The target is a type 1 glutamine amidotransferase domain-containing protein from Streptomyces seoulensis.

Target sequence: MYDAICIPGGHAPMEDLAYDPDLGRILAEADALKKTIAPVCHGPAGLLSANLPGGRRLFEGRTLAAFSNEEEKLNGTAEYAPWLLQNMLTARGGKVDDVKAWAPHVIEDGNLLSGQNPASAGPLAEKVVFVLNSR

Starting minibinder sequence: GVILLRKKDKDKDKDKDKDKDKNKNVEIPGILNFPGQKLLSSPEERLFFRHFARLPTGDPTYSPSNVPVFHV

Predicted complex (target, then binder):
Amino acid sequence: MYDAICIPGGHAPMEDLAYDPDLGRILAEADALKKTIAPVCHGPAGLLSANLPGGRRLFEGRTLAAFSNEEEKLNGTAEYAPWLLQNMLTARGGKVDDVKAWAPHVIEDGNLLSGQNPASAGPLAEKVVFVLNSR
Amino acid sequence: GVILLRKKDKDKDKDKDKDKDKNKNVEIPGILNFPGQKLLSSPEERLFFRHFARLPTGDPTYSPSNVPVFHV
């Protein structure tokens, strides 16, 4: 039916997708089937919805990229954000690997492919296509 | 929304490197729309869709009106 599920950024993921039980179930199923999961920018907030059997987060112990605290500050939204994405992912056991603000940055950890910021969207999309063509 | 991707089955005789756009092997079978979300309302969502919209057509002007939306 599908081979990859991609979660774009913006504010919506932090406000709704992070708490959506249907997304959490869909992501947990996708991960169990080793389908590619590819969030970018704020999209990694959606991973917070995915609880695996035993209560572990899908991303626990995994390395990923996400919109950084530095980028949130430079974007002017850190003061108004309900929580900082990088901090929340880290607190929940994710290994957030960030680079200089706005620089392209894509991380692959098994079937979890992630991009830090809008500049990473193109390179992430190319990496997803590469991975799908290798299967 | 959340974008789904699928690898296309290609004619083996036509899978050779005639075409430098590797994205043509992948298509968008649909977008998942979750309650309370406005589809393509953020710059990041539009940017990501634009990069993947080239997959089925090679056309950067390909629009989401050509893609099924599944309301979750």

All structures and binding outcomes here are computer predictions rather than measurements.

## Variant 1: p.Val2Ile

The starting binder is the first parent sequence, and Val2 on its first strand rests against target Ile5 and Ile7. Is p.Val2Ile estimated to strengthen, weaken or preserve binding?

It weakens binding greatly, by this estimate. The binder can no longer be placed reliably, which suggests little room for even one extra carbon.

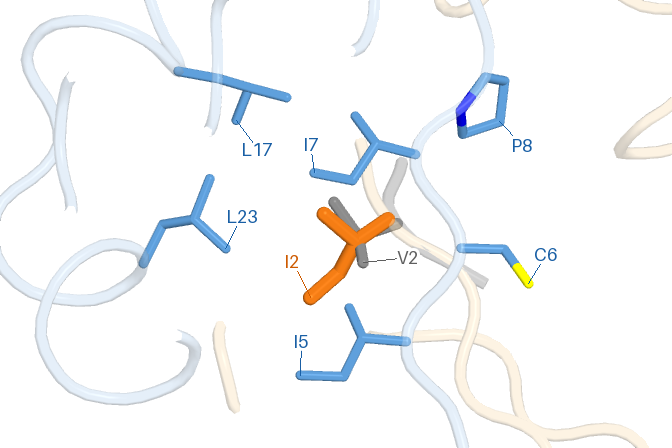
The p.Val2Ile site near target Ile5 and Ile7, with the old side chain gray, the new one orange and target residues blue. Throughout, dashed lines are the polar contacts of just the one model drawn; the description keeps to bonds found in a majority of the models.

## Variant 2: p.Asn23Met

Binder loop residue Asn23 only grazes target Val129. Is the p.Asn23Met version expected to bind better than the parent sequence?

No, it is predicted to be a much poorer binder. No dependable bound arrangement emerges, and so faint an original contact does not explain the loss.

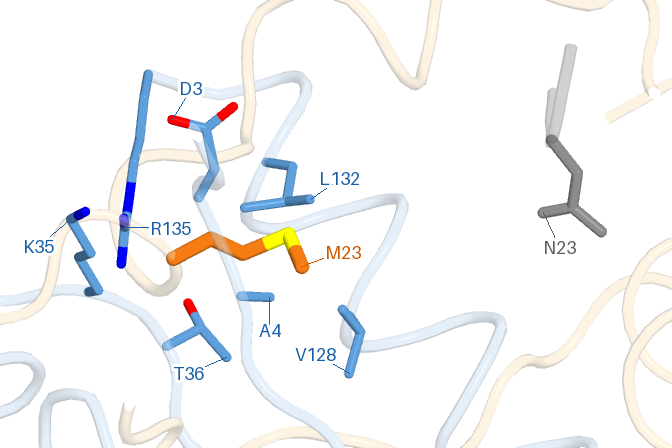
The p.Asn23Met variant overlaid on the parent's pose, near target Val128, Leu132 and Arg135.

## Variant 3: p.Gly1Phe and p.Val2Tyr

Binder Gly1 brushes target Pro8, while binder Val2 meets target Ile5 and Ile7. Does a variant with p.Gly1Phe and p.Val2Tyr retain less predicted affinity than the parent sequence?

Yes, far less, and its position on the target is uncertain. Crowding at position 2 would fit the isoleucine result, although either new ring could contribute.

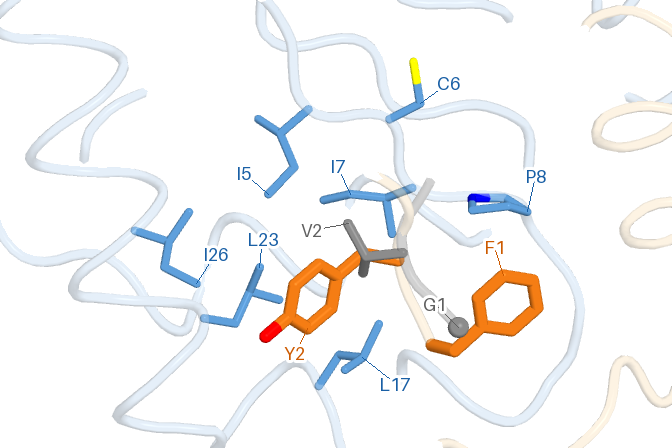
Mutations p.Gly1Phe and p.Val2Tyr beside target Ile5, Ile7 and Pro8.

## Variant 4: p.Leu5Lys

Binder Leu5 forms backbone hydrogen bonds with target Asp3 and Ala4 and lies against target Ala4 and Cys6. Is p.Leu5Lys predicted to give the better binder?

No, it is predicted to be far worse, with no convincing complex. Lysine can make the same backbone bonds, so the likely cost is putting a charge in nonpolar surroundings.

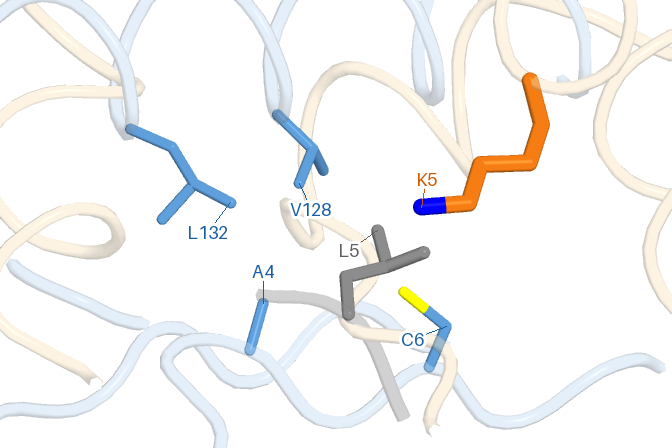
The p.Leu5Lys variant overlaid on the parent's pose, with target Ala4, Cys6, Val128 and Leu132.

## Variant 5: p.Ile3Tyr and p.His51Val

Binder Ile3 pairs its backbone with target Cys6 and touches target Pro8. His51, on the binder's helix, meets target Ala121, Gly122 and Ala125. Do p.Ile3Tyr and p.His51Val together strengthen, weaken or preserve binding?

They weaken it sharply, by this estimate, leaving the new contacts uncertain. Tyrosine may crowd the paired strands, or valine may unsettle the helix, but the effects cannot be separated.

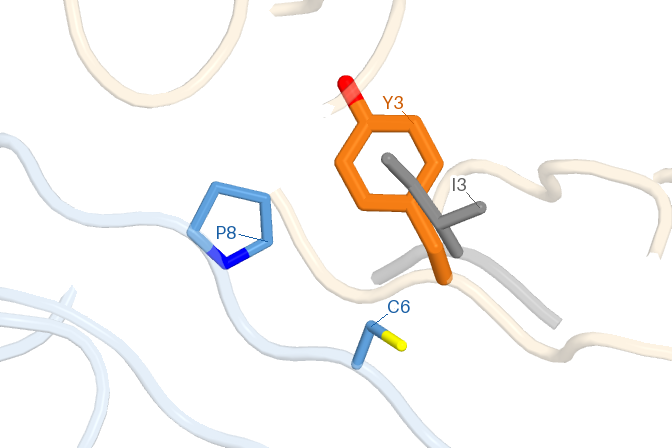
Mutation p.Ile3Tyr beside target Cys6 and Pro8.

## Variant 6: p.Ile3Phe and p.Val26Glu

Binder Ile3 adjoins target Cys6 and Pro8, and binder loop residue Val26 leans on target Val129 and Leu132. Should the version with p.Ile3Phe and p.Val26Glu bind better than the parent sequence?

No, predicted binding is much poorer, with no settled placement. A bulky ring on the strand and a charge against a hydrophobic patch are both plausible causes.

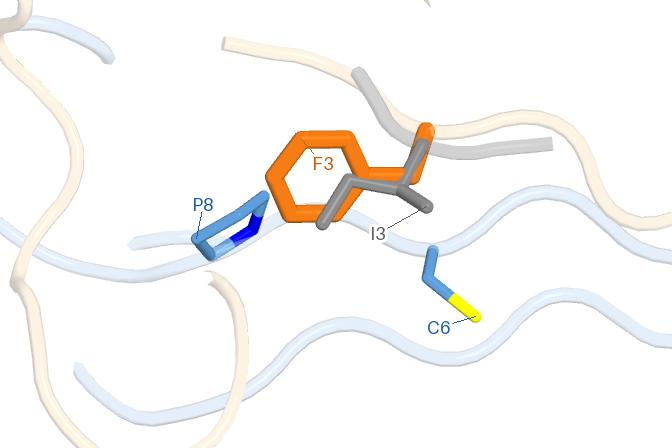
Mutation p.Ile3Phe with target Cys6 and Pro8.

## Variant 7: p.Leu5Gln

The side chain of binder Leu5 contacts target Ala4 and Cys6. Does the p.Leu5Gln variant retain less affinity than the parent sequence?

Yes, it is predicted to retain far less, and its docking is unreliable. Since neutral glutamine also does badly, lysine's charge was probably not the whole problem: the site appears to need a hydrophobic side chain.

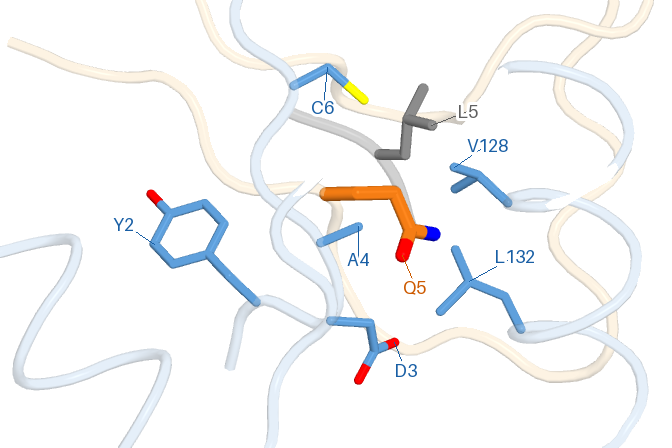
Mutation p.Leu5Gln among target Ala4, Cys6, Val128 and Leu132.

## Variant 8: p.Val2Thr

Binder Val2 presents a small, branched hydrocarbon to target Ile5 and Ile7. Is the p.Val2Thr variant predicted to be the better binder?

No, it is predicted to be much worse, without a trustworthy bound structure. Threonine keeps roughly valine's shape but swaps a methyl for a hydroxyl, so nonpolar character seems to matter alongside size.

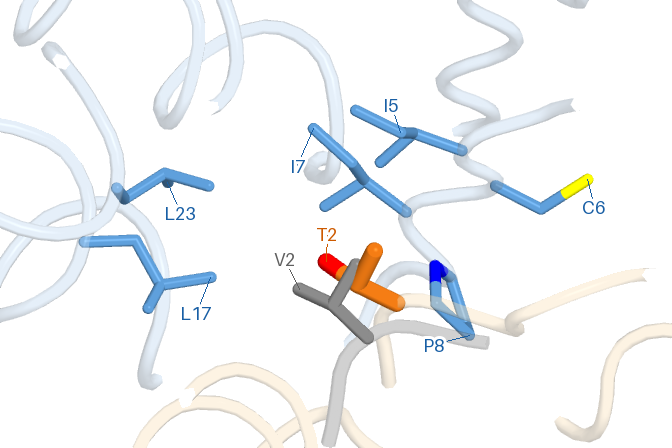
Mutation p.Val2Thr near target Ile5, Ile7 and Leu23.

## Variant 9: p.Val26Leu and p.Phe34Tyr

Binder Val26 touches target Val129 and Leu132, while binder Phe34 nestles among target Leu17, Asp20, Asp22, Leu23 and Ile26. What is the estimated effect of p.Val26Leu with p.Phe34Tyr on binding?

They weaken it, by this estimate, and the binding geometry becomes doubtful. Both mutations are conservative but add bulk, so at least one site may be closely fitted already.

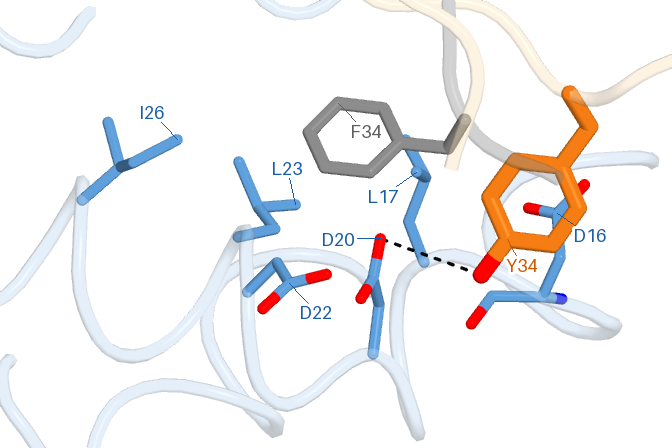
Mutation p.Phe34Tyr among target Leu17, Asp20, Asp22, Leu23 and Ile26.

## Variant 10: p.Gln37Phe and p.Glu45Ile

Binder loop residue Gln37 touches target Leu17, and binder helix residue Glu45 touches target Pro8. Would p.Gln37Phe with p.Glu45Ile make a better binder than the parent sequence?

No, the prediction is a far poorer binder with no clear placement. The old contacts do not explain this, since both target partners are nonpolar and might seem to suit the replacements.

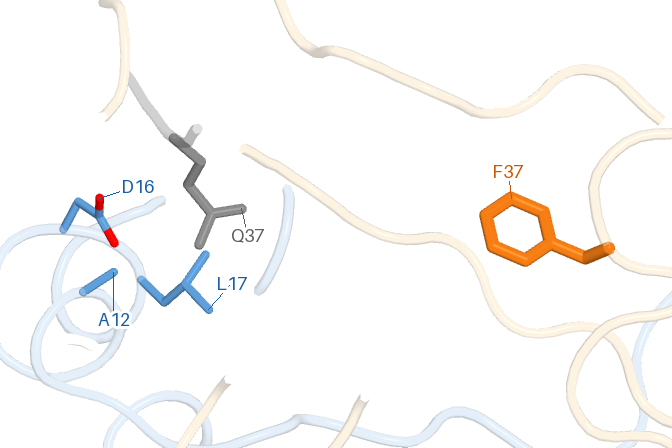
Mutation p.Gln37Phe overlaid on the parent's pose, near target Ala12, Asp16 and Leu17.

## Variant 11: p.Val2Trp and p.Ile3Phe

Binder Val2 and Ile3 run along the target from Ile5 to Pro8. Does combining p.Val2Trp and p.Ile3Phe leave less affinity than the parent sequence has?

Yes, computed affinity falls steeply, and no reliable interface remains. Two large rings probably obstruct strand pairing, in keeping with earlier aromatic mutations here, though neither is tested alone.

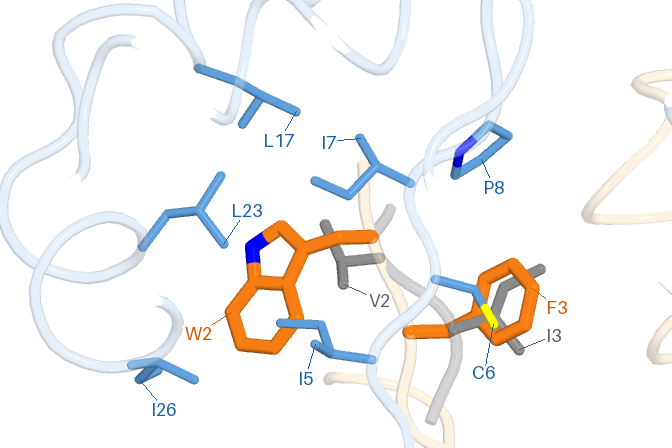
Mutations p.Val2Trp and p.Ile3Phe along target Ile5, Cys6, Ile7 and Pro8.

## Variant 12: p.Asn25Leu and p.Leu32Met

Binder Asn25 scarcely reaches target Asn133, while Leu32, on the binder's second strand, contacts target Ile26. Are p.Asn25Leu and p.Leu32Met together predicted to improve binding?

No, it is predicted to be far worse, with the complex poorly defined. Flexible methionine may fit less snugly, or the loop may need its asparagine.

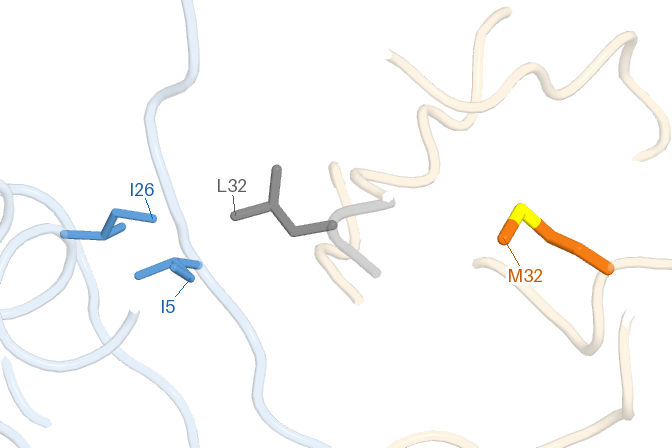
Mutation p.Leu32Met overlaid on the parent's pose, with target Ile5 and Ile26.

## Variant 13: p.Gln37Arg

Binder Gln37 lies against Leu17 in a target helix. Does p.Gln37Arg strengthen, weaken or preserve binding?

It weakens it, by this estimate. Arginine touches target Asp16 instead, and binder Leu47 loses contact with target Ala121. No salt bridge appears despite the opposite charges, so the new contact may not repay the disturbed packing.

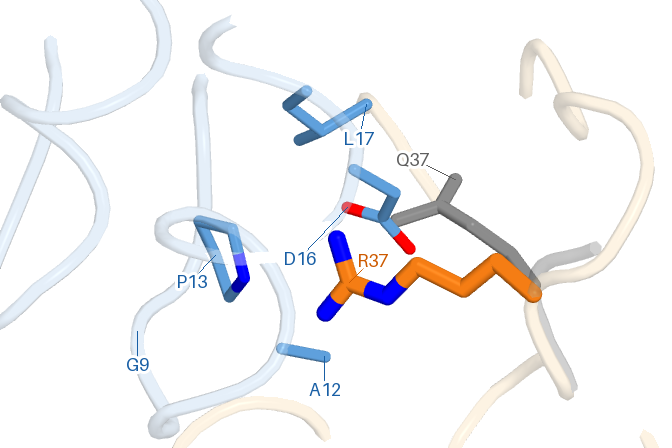
Mutation p.Gln37Arg near target Asp16 and Leu17.

## Variant 14: p.Asn33Leu and p.Phe52Leu

Asn33, on the binder's second strand, has no lasting target contact, while binder helix residue Phe52 meets target Cys6, Ala125 and Val128. Is the version with p.Asn33Leu and p.Phe52Leu a better binder than the parent sequence?

Yes, it is predicted to be far better, and it becomes the parent sequence. Binder Leu33 still makes no steady contact, and Leu52 keeps target Cys6 and Ala125 but not Val128. Binder Glu44 gains target Gly10. Meanwhile, binder Leu5 stops packing against target Ala4, binder Gln37 leaves target Leu17, and binder Ser42 loses its hydrogen bond to the backbone of target Gly9.

The contacts alone do not explain the gain. A smaller residue at 52 may seat the helix better, or Leu33 may stabilize the binder's fold, but neither can be credited separately.

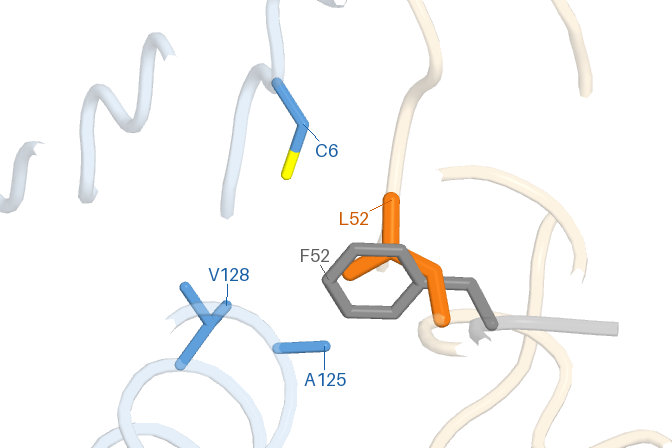
Mutation p.Phe52Leu with target Cys6, Ala125 and Val128.

## Variant 15: p.Val26Gln

Binder Val26 rests on Val129 and Leu132 of a target helix. Does p.Val26Gln leave less affinity than the new parent sequence has?

Yes, much less is predicted, and the bound position becomes unclear. A polar amide probably suits this hydrophobic patch poorly. The paired glutamate and leucine mutations are also consistent with a preference for something small and nonpolar.

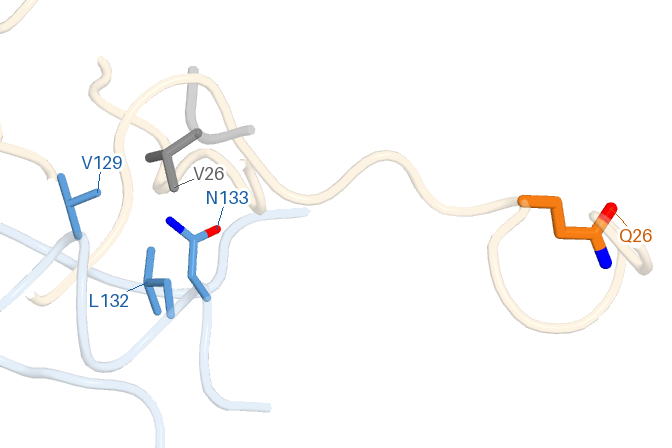
The p.Val26Gln variant overlaid on the parent's pose, near target Val129, Leu132 and Asn133.

## Variant 16: p.His51Gln

In the parent sequence, binder His51 now touches target Ala121 and Gly122. Is the p.His51Gln variant predicted to be the better binder?

Yes, it is predicted to be better, and the mutation joins the parent sequence. Glutamine touches the same residues, so the contacts offer no explanation. It may fit this shallow surface more easily, and it generally favors helices more than histidine or the valine tried earlier.

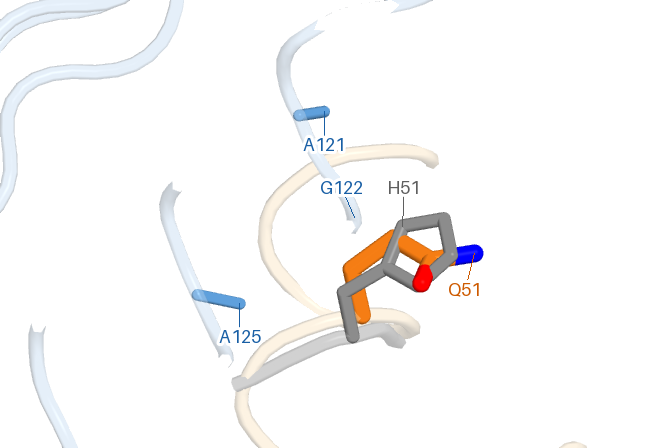
Mutation p.His51Gln beside target Ala121, Gly122 and Ala125.

## Variant 17: p.Asn23Val

Binder Asn23 now skims target Val129 and Asn133. Is p.Asn23Val expected to strengthen, weaken or preserve binding?

It weakens binding, by this estimate, and valine makes no persistent target contact. As methionine also fares poorly here, asparagine may support a loop shape that these hydrophobic residues do not.

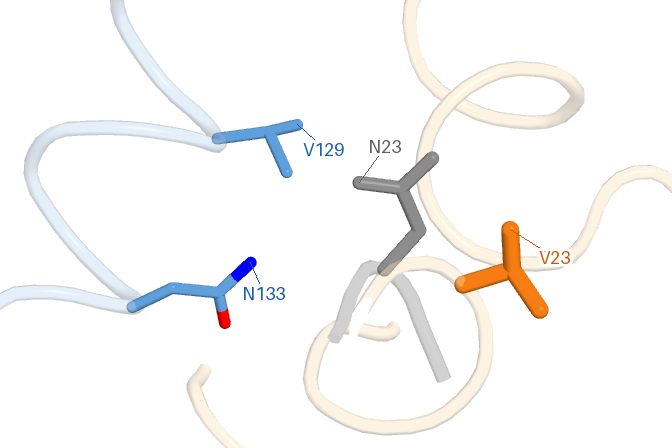
Mutation p.Asn23Val near target Val129 and Asn133.

## Variant 18: p.Leu5Ser and p.Phe48Trp

Binder Leu5 pairs with the backbone of target Asp3 and Ala4 and now touches target Leu132. Binder Phe48 sits among target Cys6, Ile7, Pro8, Val40, Ala121, Leu124 and Ala125. Do p.Leu5Ser and p.Phe48Trp make a better binder than the parent sequence?

No, it is predicted to be far poorer, with no credible placement. Serine echoes the other polar replacements at position 5, and tryptophan may overfill the pocket, though its own effect is unknown.

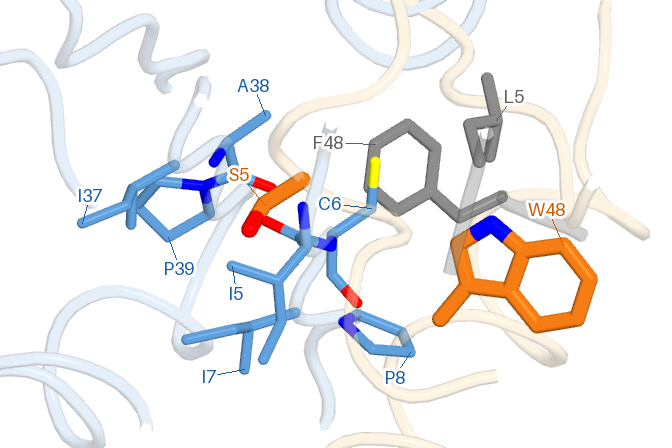
Mutations p.Leu5Ser and p.Phe48Trp overlaid on the parent's pose, near target Ile5, Cys6, Ile7 and Pro8.

## What the target wants

The best design is variant 16, carrying p.Asn33Leu, p.His51Gln and p.Phe52Leu. It is predicted to bind far better than the starting binder, and its interface is modelled with confidence.

Final sequence: GVILLRKKDKDKDKDKDKDKDKNKNVEIPGILLFPGQKLLSSPEERLFFRQLARLPTGDPTYSPSNVPVFHV

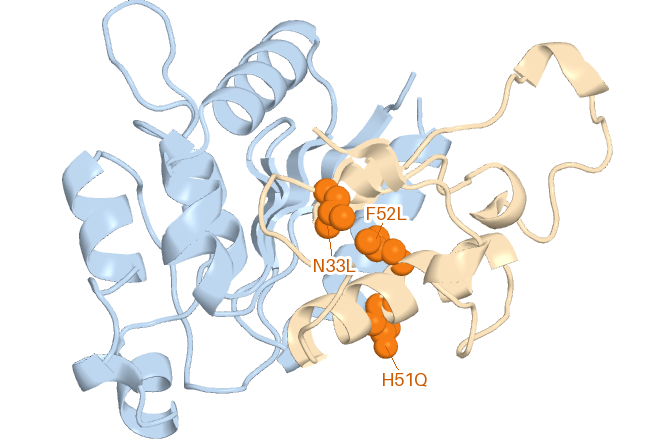
The whole final complex, with the target pale blue, the binder pale orange and side chains that differ from the start as orange spheres.

The predictions favor a binder strand whose residues 3 and 5 pair with the backbone of target Asp3, Ala4 and Cys6. Binder position 2 does best with small, nonpolar valine and position 5 with hydrophobic leucine. Isoleucine is the safer choice at 3, although its aromatic replacements appear only in pairs.

On the binder's helix, the favored design keeps Phe48 in the hydrophobic pocket between the target's strands and helix. It has glutamine at 51 and leucine at 52, the latter supported only together with Leu33 on the second strand. Binder Leu47 and Leu55 add packing, and binder Arg54 forms a salt bridge with target Glu126, though none of these three is varied.

In the binder's loops, the predictions favor compact Val26 against target Leu132, retaining Phe34 against target Leu17 and Leu23, and keeping Asn23 despite its faint contact. They discourage extra bulk at the start of the first strand, polar side chains at 2, 5 and 26, hydrophobic ones at 23, and arginine at 37.